# Tuning a minibinder against a Knr4/Smi1-like protein

The starting design is a 69-residue minibinder that lays two helices across its target, a Knr4/Smi1-like domain-containing protein from Pseudomonadota. The structures here are computed, so read every effect on binding as a prediction, not a measurement.

Target sequence: MESAKILQNILPCFRIDSHKGAASQEDIRLLENFSGIQVPEDYLDLVQVMTEVEILVNSKNYVRIWGPLRCIEMNEAYQIQKYISNSLAIGDDEGGKALIPITGKQGYGLYITGFGDLDADSAEFIAPTLHSFFVDGVGVNTV

Starting design: MEEDRRRLRHLLFRMGKALEMIEAALRNPKLSEEEKLARIKAAMRYYAELAEEAAEVIPRIRRKARREQ

Structure prediction before any mutation:
């Protein structure tokens, strides 16, 4: 029930075109152990319903929210935490940029930053949370 | 039918992005060999998943096109 709050209230400008099934509790535990940080609860709520979620934003651009195992794989492959301390990338924009909850120039929030230039100071702020992005539409024009 | 064709175009687009990720890893002089291989492996796995889905979508498009003739 709590795990579907974003999906129950998602704005119509977001169209889910594809997704995989829910993450297992084991996969979530693996991600929590991997990350060494407080994984955002709204992300965990979403992936308990669906993973690898491909979302068309404003009929223009896609974002993808990774399931826990893909998070681990991508964060390890790109060594995200080496370049940005205390971070965890949770998705991408299909254009070479990571979606990442971090503390950047506008404070803690969801940011977008290029995989080729992982830098908290140059990251672009999207929204305070994943929930505010999908439910309140904050930052939809940034992506 | 239109949904399947749209999905195929999107899958092909993302497969191209996976190949670009491989090229970017190979070109990045700051990466160790282990770092390059890790990024390439992740991109190849992603590519393979997309290709597998495309292989399922194409026959559906072909069957529906024959039925609509």
């Amino acid at each position: 029930m709590e795990s579907a709050k974003i999906l129950q209230n998602i704005l119509p400008c977001f169209r889910i075109d594809s997704h995989k099934g829910a993450a297992s509790q084991e996969d979530i535990r693996l991600l929590e152990n991997f990350s060494g940080i407080q994984v955002p609860e709204d992300y965990l709520d979403l992936v308990q319903v669906m993973t690898e979620v491909e979302i068309l934003v404003n009929s223009k651009n896609y974002v993808r929210i990774w399931g826990p195992l893909r998070c681990i794989e991508m964060n390890e492959a790109y060594q995200i935490q080496k370049y940005i301390s205390n971070s965890l990338a949770i998705g991408d924009d299909e254009g070479g940029k990571a979606l990442i909850p971090i503390t950047g120039k506008q404070g803690y929030g969801l940011y977008i930053t290029g995989f080729g230039d992982l830098d908290a100071d140059s990251a672009e702020f999207i929204a305070p949370t994943l929930h505010s992005f999908f439910v309140d539409g904050v930052g939809v024009n940034t992506v | 039918m239109e949904e399947d064709r749209r999905r195929l175009r999107h899958l092909l687009f993302r497969m191209g992005k996976a190949l670009e990720m491989i090229e970017a890893a190979l070109r990045n002089p700051k990466l160790s060999e282990e770092e390059k291989l890790a990024r390439i492996k992740a991109a190849m796995r992603y590519y393979a998943e997309l290709a597998e889905e495309a292989a399922e979508v194409i026959p559906r498009i072909r069957r529906k096109a024959r039925r609509e003739q």

Helix 1 of the binder meets the target's strands and a nearby loop. Its R7 forms a salt bridge with target E54 and a hydrogen bond with S18, while its H10 rests on target Y62 and hydrogen-bonds to E94. Binder R14 lies against target E54 and E94, pairing its charge with the latter, and binder M21 touches target Y78. Like charges also meet: binder R6 is near target R15, and binder R14 is near target R64.

Helix 2 mostly faces the target's helical surface. Binder E35 touches target Q79 and pairs with K82, while binder A38, R39 and A42 line the patch formed by target E73, A77 and Y78. Farther along, binder R45 and E49 form salt bridges with target E73 and R70 respectively, and binder Y46 leans on target R64.

Each step makes substitutions in the best design so far and is compared with it.

1. R14F comes out behind the starting design in the prediction. The arginine on helix 1 lies against the target's acidic E54 and E94, with a salt bridge to E94. Phenylalanine offers those carboxylates neither a charge nor a hydrogen bond donor, which probably outweighs any relief from removing a positive charge near target R64. The model cannot place this variant reliably, so its new contacts are unknown.

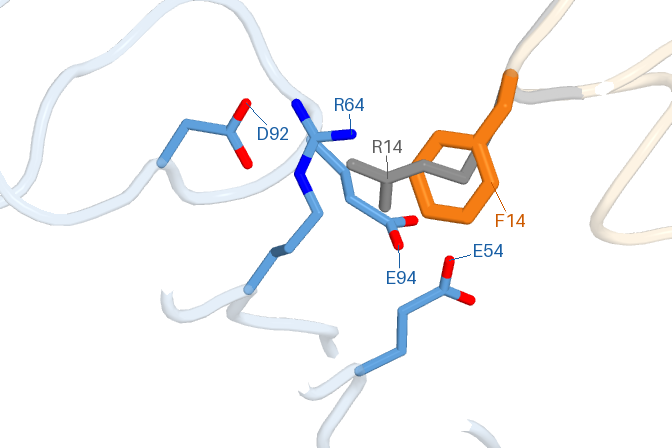
R14F laid onto the earlier design's pose, with the old side chain in gray, the new one in orange, and target E54, R64, D92 and E94 in blue. Each close-up shows one of several predicted models, with close polar atoms joined by dashes; only those that persist from model to model count as bonds in the text.

2. With H10I+R39G, computed binding goes down. Isoleucine cannot make the hydrogen bond from binder H10 to target E94. On helix 2, glycine removes a side chain that covers target A77 and Y78 and hydrogen-bonds to the backbone of A77. No dependable complex emerges, and either substitution could be responsible.

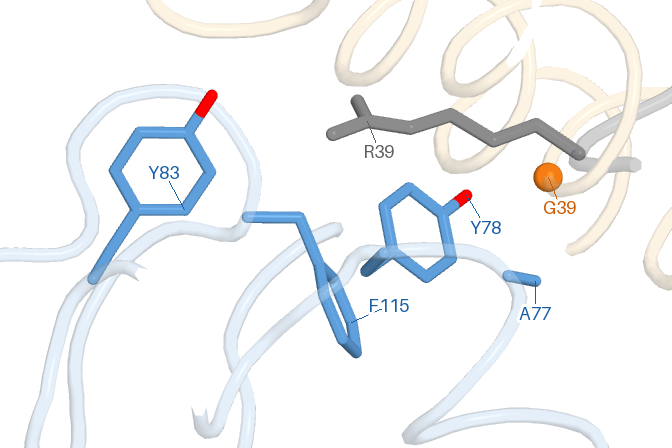
R39G beside target A77, Y78, Y83 and F115.

3. R7P is less likely to bind, by the model. Proline cannot reproduce the arginine's salt bridge to target E54 or its hydrogen bond to S18. It also lacks a backbone amide hydrogen and may distort helix 1, though the variant's placement is too uncertain to separate these effects.

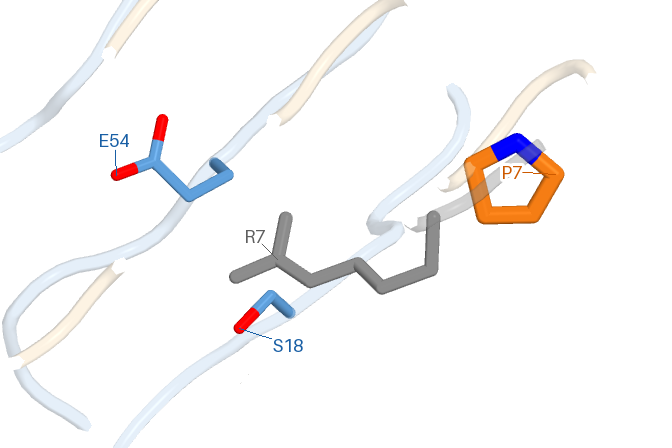
R7P with target S18 and E54.

4. A38R scores level with the starting design and is not carried forward. On helix 2, the arginine rests against target A77 just as alanine does, while binder E35 loses its touch on target Q79. The added charge finds no partner, so the longer side chain seems to buy nothing.

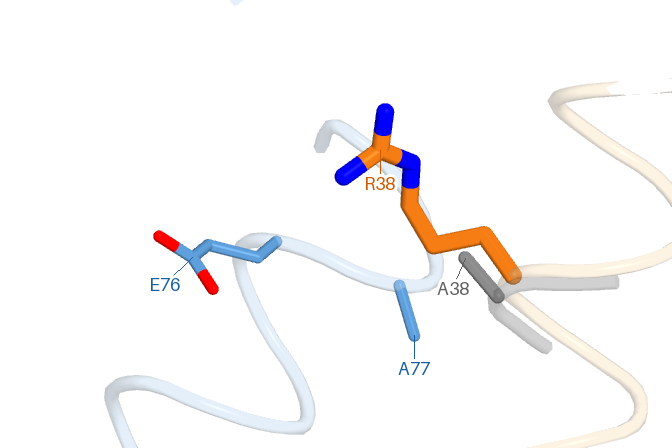
A38R next to target E76 and A77.

5. Computed binding drops with R7H. Histidine is shorter than arginine and mostly uncharged at neutral pH, so it is probably a poor stand-in opposite target E54 and S18. The model finds no convincing arrangement for the pair. Since no proline is involved this time, the result suggests that the arginine side chain itself matters.

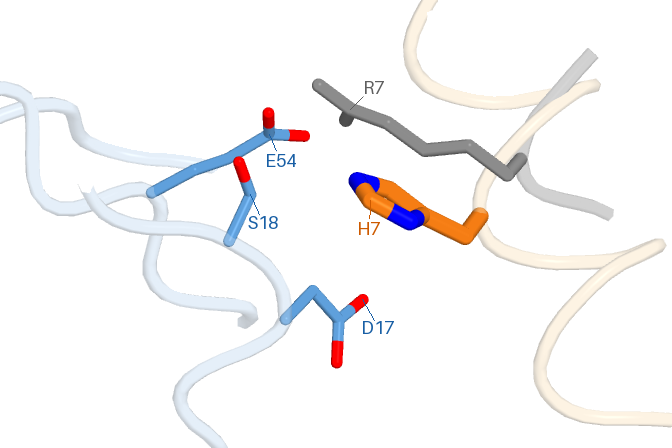
R7H near target D17, S18 and E54.

6. R14N+A38W scores below the starting design. Asparagine is polar but short and neutral, so it cannot keep binder R14's salt bridge to target E94. Tryptophan puts a large ring where a methyl group meets target A77. Without a trustworthy structure the blame cannot be divided, although step 1 shows that replacing R14 can be costly by itself.

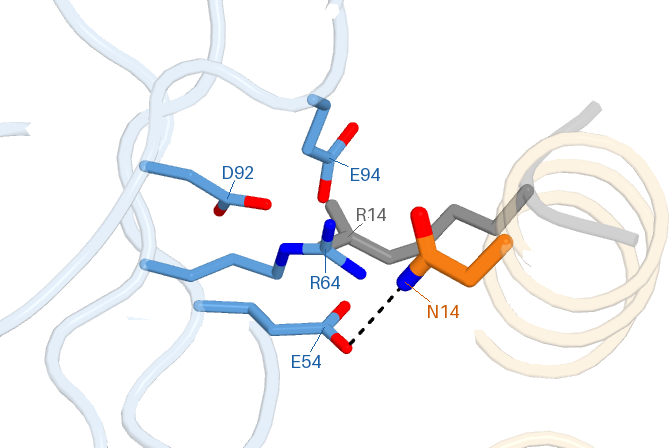
R14N among target E54, R64, D92 and E94.

7. R7S falls behind in the prediction. Serine can form hydrogen bonds, but it has neither the reach nor the charge that arginine uses to engage target S18 and E54. Where this variant sits is unresolved, but polarity alone appears insufficient at binder position 7.

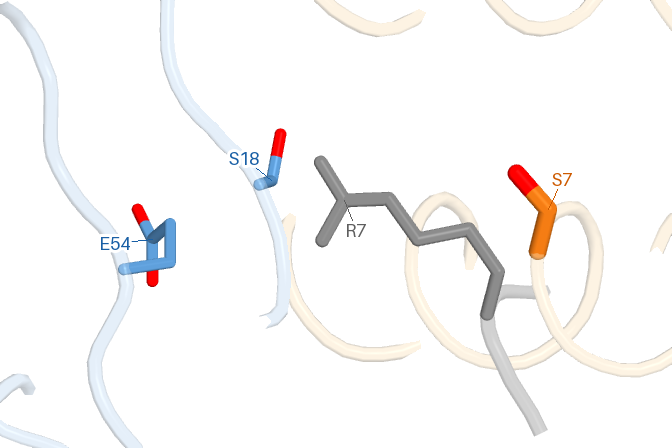
R7S facing target S18 and E54.

8. H10I+R45K makes the design less likely to bind, by the model. Isoleucine gives up the ring that lies on target Y62 and hydrogen-bonds to E94. Lysine keeps a positive charge for target E73, though with a different shape from arginine. The complex is not reliably modelled. H10I also appears in step 2, which makes it a suspect, but neither step tests it alone.

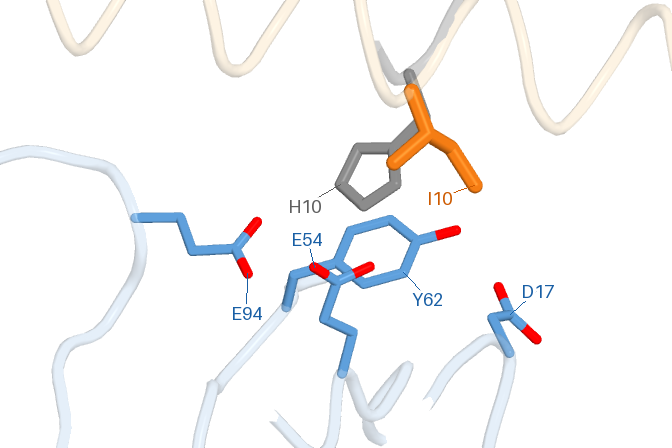
H10I surrounded by target D17, E54, Y62 and E94.

9. A42D+Y46I lowers computed binding, so the starting design remains the best design so far. Binder A42 touches target E73, and an aspartate there would bring negative charges together. Isoleucine at binder position 46 cannot keep the tyrosine's hydrogen bond to target R64. Both are plausible costs, but the model gives no settled pose in which to check them.

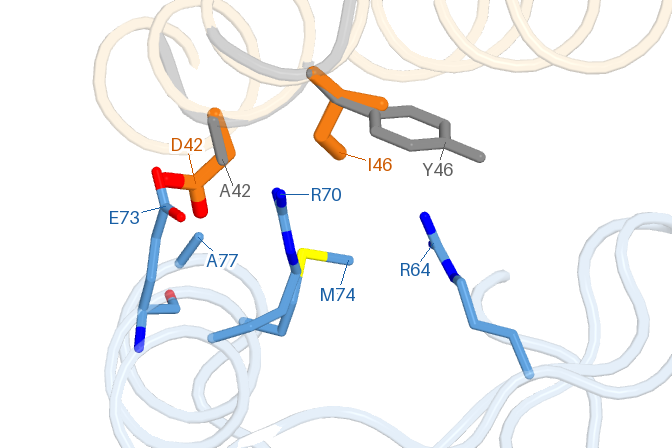
A42D+Y46I laid onto the earlier design's pose, with target R64, R70, E73, M74 and A77.

10. Y46E comes out far ahead in the prediction and becomes the best design so far. The tyrosine on helix 2 lies against target R64 and hydrogen-bonds to it, whereas glutamate forms salt bridges with both R64 and R70. A negative charge evidently suits this basic patch better than a neutral ring. It may also ease the repulsion between target R64 and binder R14.

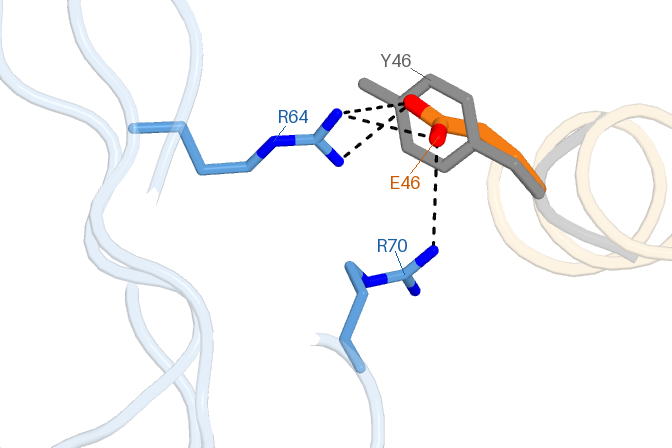
Y46E with target R64 and R70.

11. R39V, added to the Y46E design, scores below it. In that design binder R39 lies against target Y78, and valine touches the same residue, so the contacts do not explain the drop. One possibility is that a short, beta-branched side chain covers less of the ring and is less comfortable in a helix.

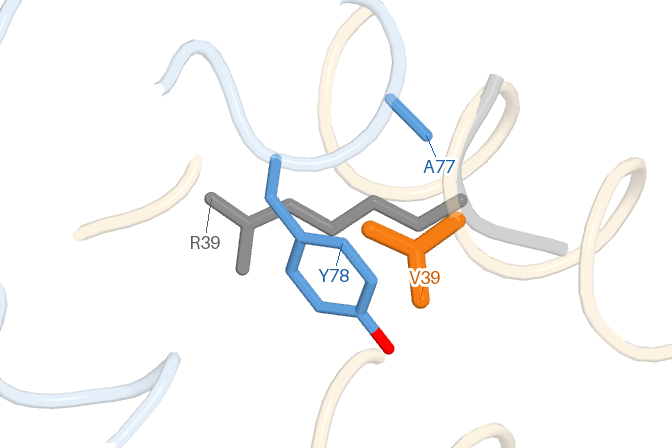
R39V beside target A77 and Y78.

12. With R7Y, computed binding goes down sharply. Binder R7 still engages target E54 and S18 in the best design so far, and the tyrosine variant cannot be positioned with any certainty. Tyrosine has length and a hydroxyl group but no positive charge. Together with proline, histidine and serine, it points to the salt bridge with E54 as a likely anchor.

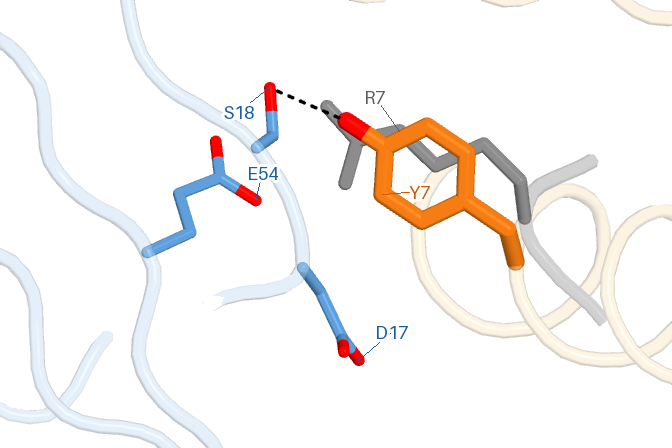
R7Y near target D17, S18 and E54.

13. R14F+E49F is far less likely to bind, by the model. In the best design so far, binder R14 forms salt bridges with target E54 and E94, and binder E49 does so with target K20 and R70. The phenylalanines strip charge pairing from both helices at once, and no clear binding mode remains. R14F is already unfavorable alone in step 1, so the share due to E49F is unknown.

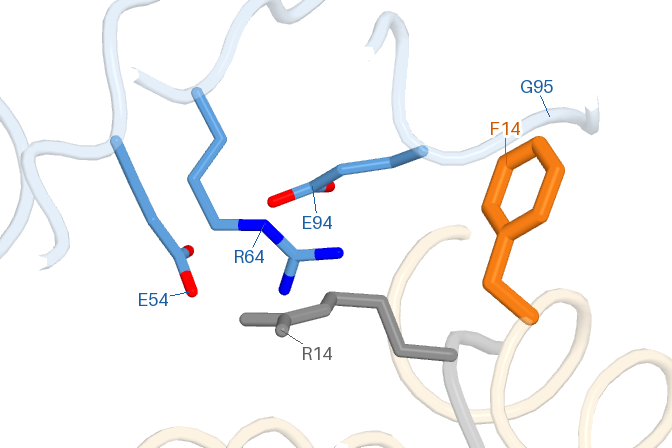
R14F among target E54, R64, E94 and G95.

14. R7K+E46D lands far behind in the prediction. Both substitutions preserve charge, yet the model no longer settles on a complex. Lysine lacks the broad guanidinium group that binder R7 presents to target E54 and S18. Aspartate is one carbon shorter than glutamate and may not reach both target R64 and R70. Shape or reach therefore seems to matter at one or both positions.

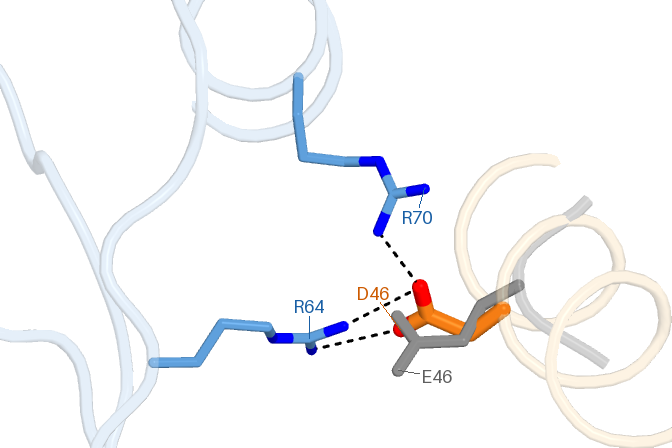
E46D with target R64 and R70.

15. M1D leaves computed binding essentially unchanged and is not kept. The position lies in the loop at the binder's N-terminus, where neither methionine nor aspartate makes lasting contact with the target. That probably explains why so large a change in chemistry matters so little.

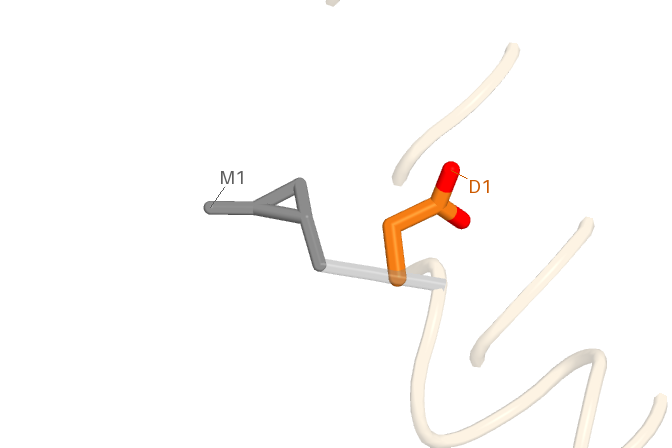
M1D, with the old binder laid onto the new pose and no target residue close enough to draw.

16. R39W+A43N scores above the Y46E design, and both substitutions are carried forward. Where binder R39 touches only target Y78, tryptophan spreads across Y78, F115 and G116, a surface that should suit a broad aromatic ring. One helical turn away, binder N43 hydrogen-bonds to target Y78, where alanine has no steady contact. Elsewhere, binder M21 reaches target G96, binder K30 pairs with target D117, and binder E35 hydrogen-bonds to target Y83. In exchange, binder A42 leaves target E73 and binder E49 loses target K20. Both new residues add contacts, so neither can take sole credit.

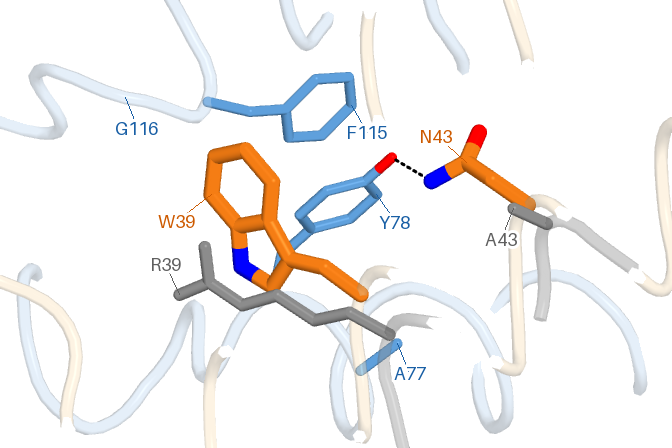
R39W+A43N with target A77, Y78, F115 and G116.

17. Computed binding goes up with A38G, which is kept. The binder's alanine rests on target A77, while glycine only grazes it, and the salt bridge from binder K30 to target D117 disappears. These losses do not explain the gain. Removing the methyl group may let helix 2 settle more comfortably around the neighboring W39, but that is conjecture, especially as the earlier design tolerates arginine here.

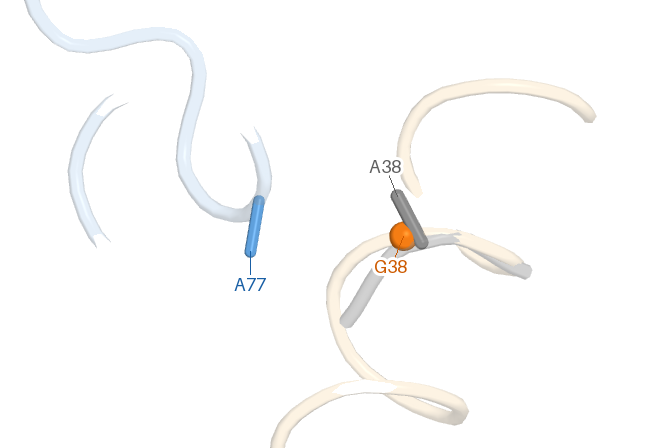
A38G next to target A77.

The best design overall is A38G+R39W+A43N+Y46E, with every substitution on helix 2. It comes out far ahead of the starting design in the prediction, and its interface is modelled with confidence.

Final design: MEEDRRRLRHLLFRMGKALEMIEAALRNPKLSEEEKLGWIKANMREYAELAEEAAEVIPRIRRKARREQ

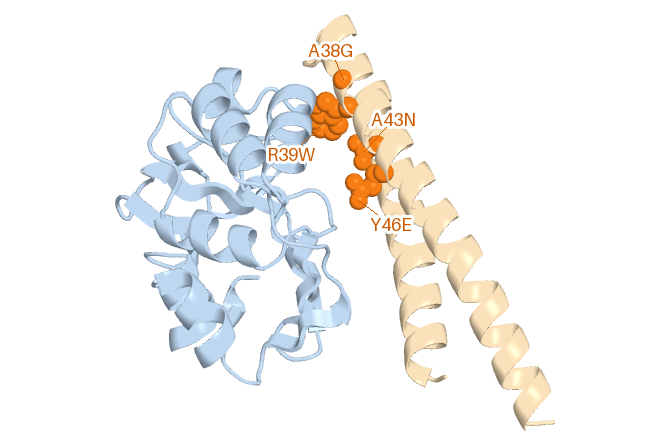
The whole final complex, with the target in pale blue, the binder in pale orange, and side chains that differ from the start as orange spheres.

What does this target want from a binder? On helix 1, the predictions favor arginines at positions 7 and 14, facing the acidic patch of target E54 and E94. They are accompanied by binder H10, which meets target Y62 and E94, and by the hydrophobic M21, which lies against target Y78, G96 and F115.

On helix 2, the clearest preference is for glutamate at position 46, bridging target R64 and R70. The predictions also favor tryptophan at 39 together with asparagine at 43 around target Y78 and, in that setting, glycine at 38. Binder E35, R45 and E49 complete the charge pattern opposite target K82, E73 and R70, although none is tested alone.

The predictions argue against neutral replacements for binder R7 or R14, and against valine at position 39. Extra bulk at position 38 shows no benefit. Even swaps that keep the charge deserve caution, as R7K+E46D shows: the model appears to favor side chains that bring a complementary charge along with the length and shape to deliver it.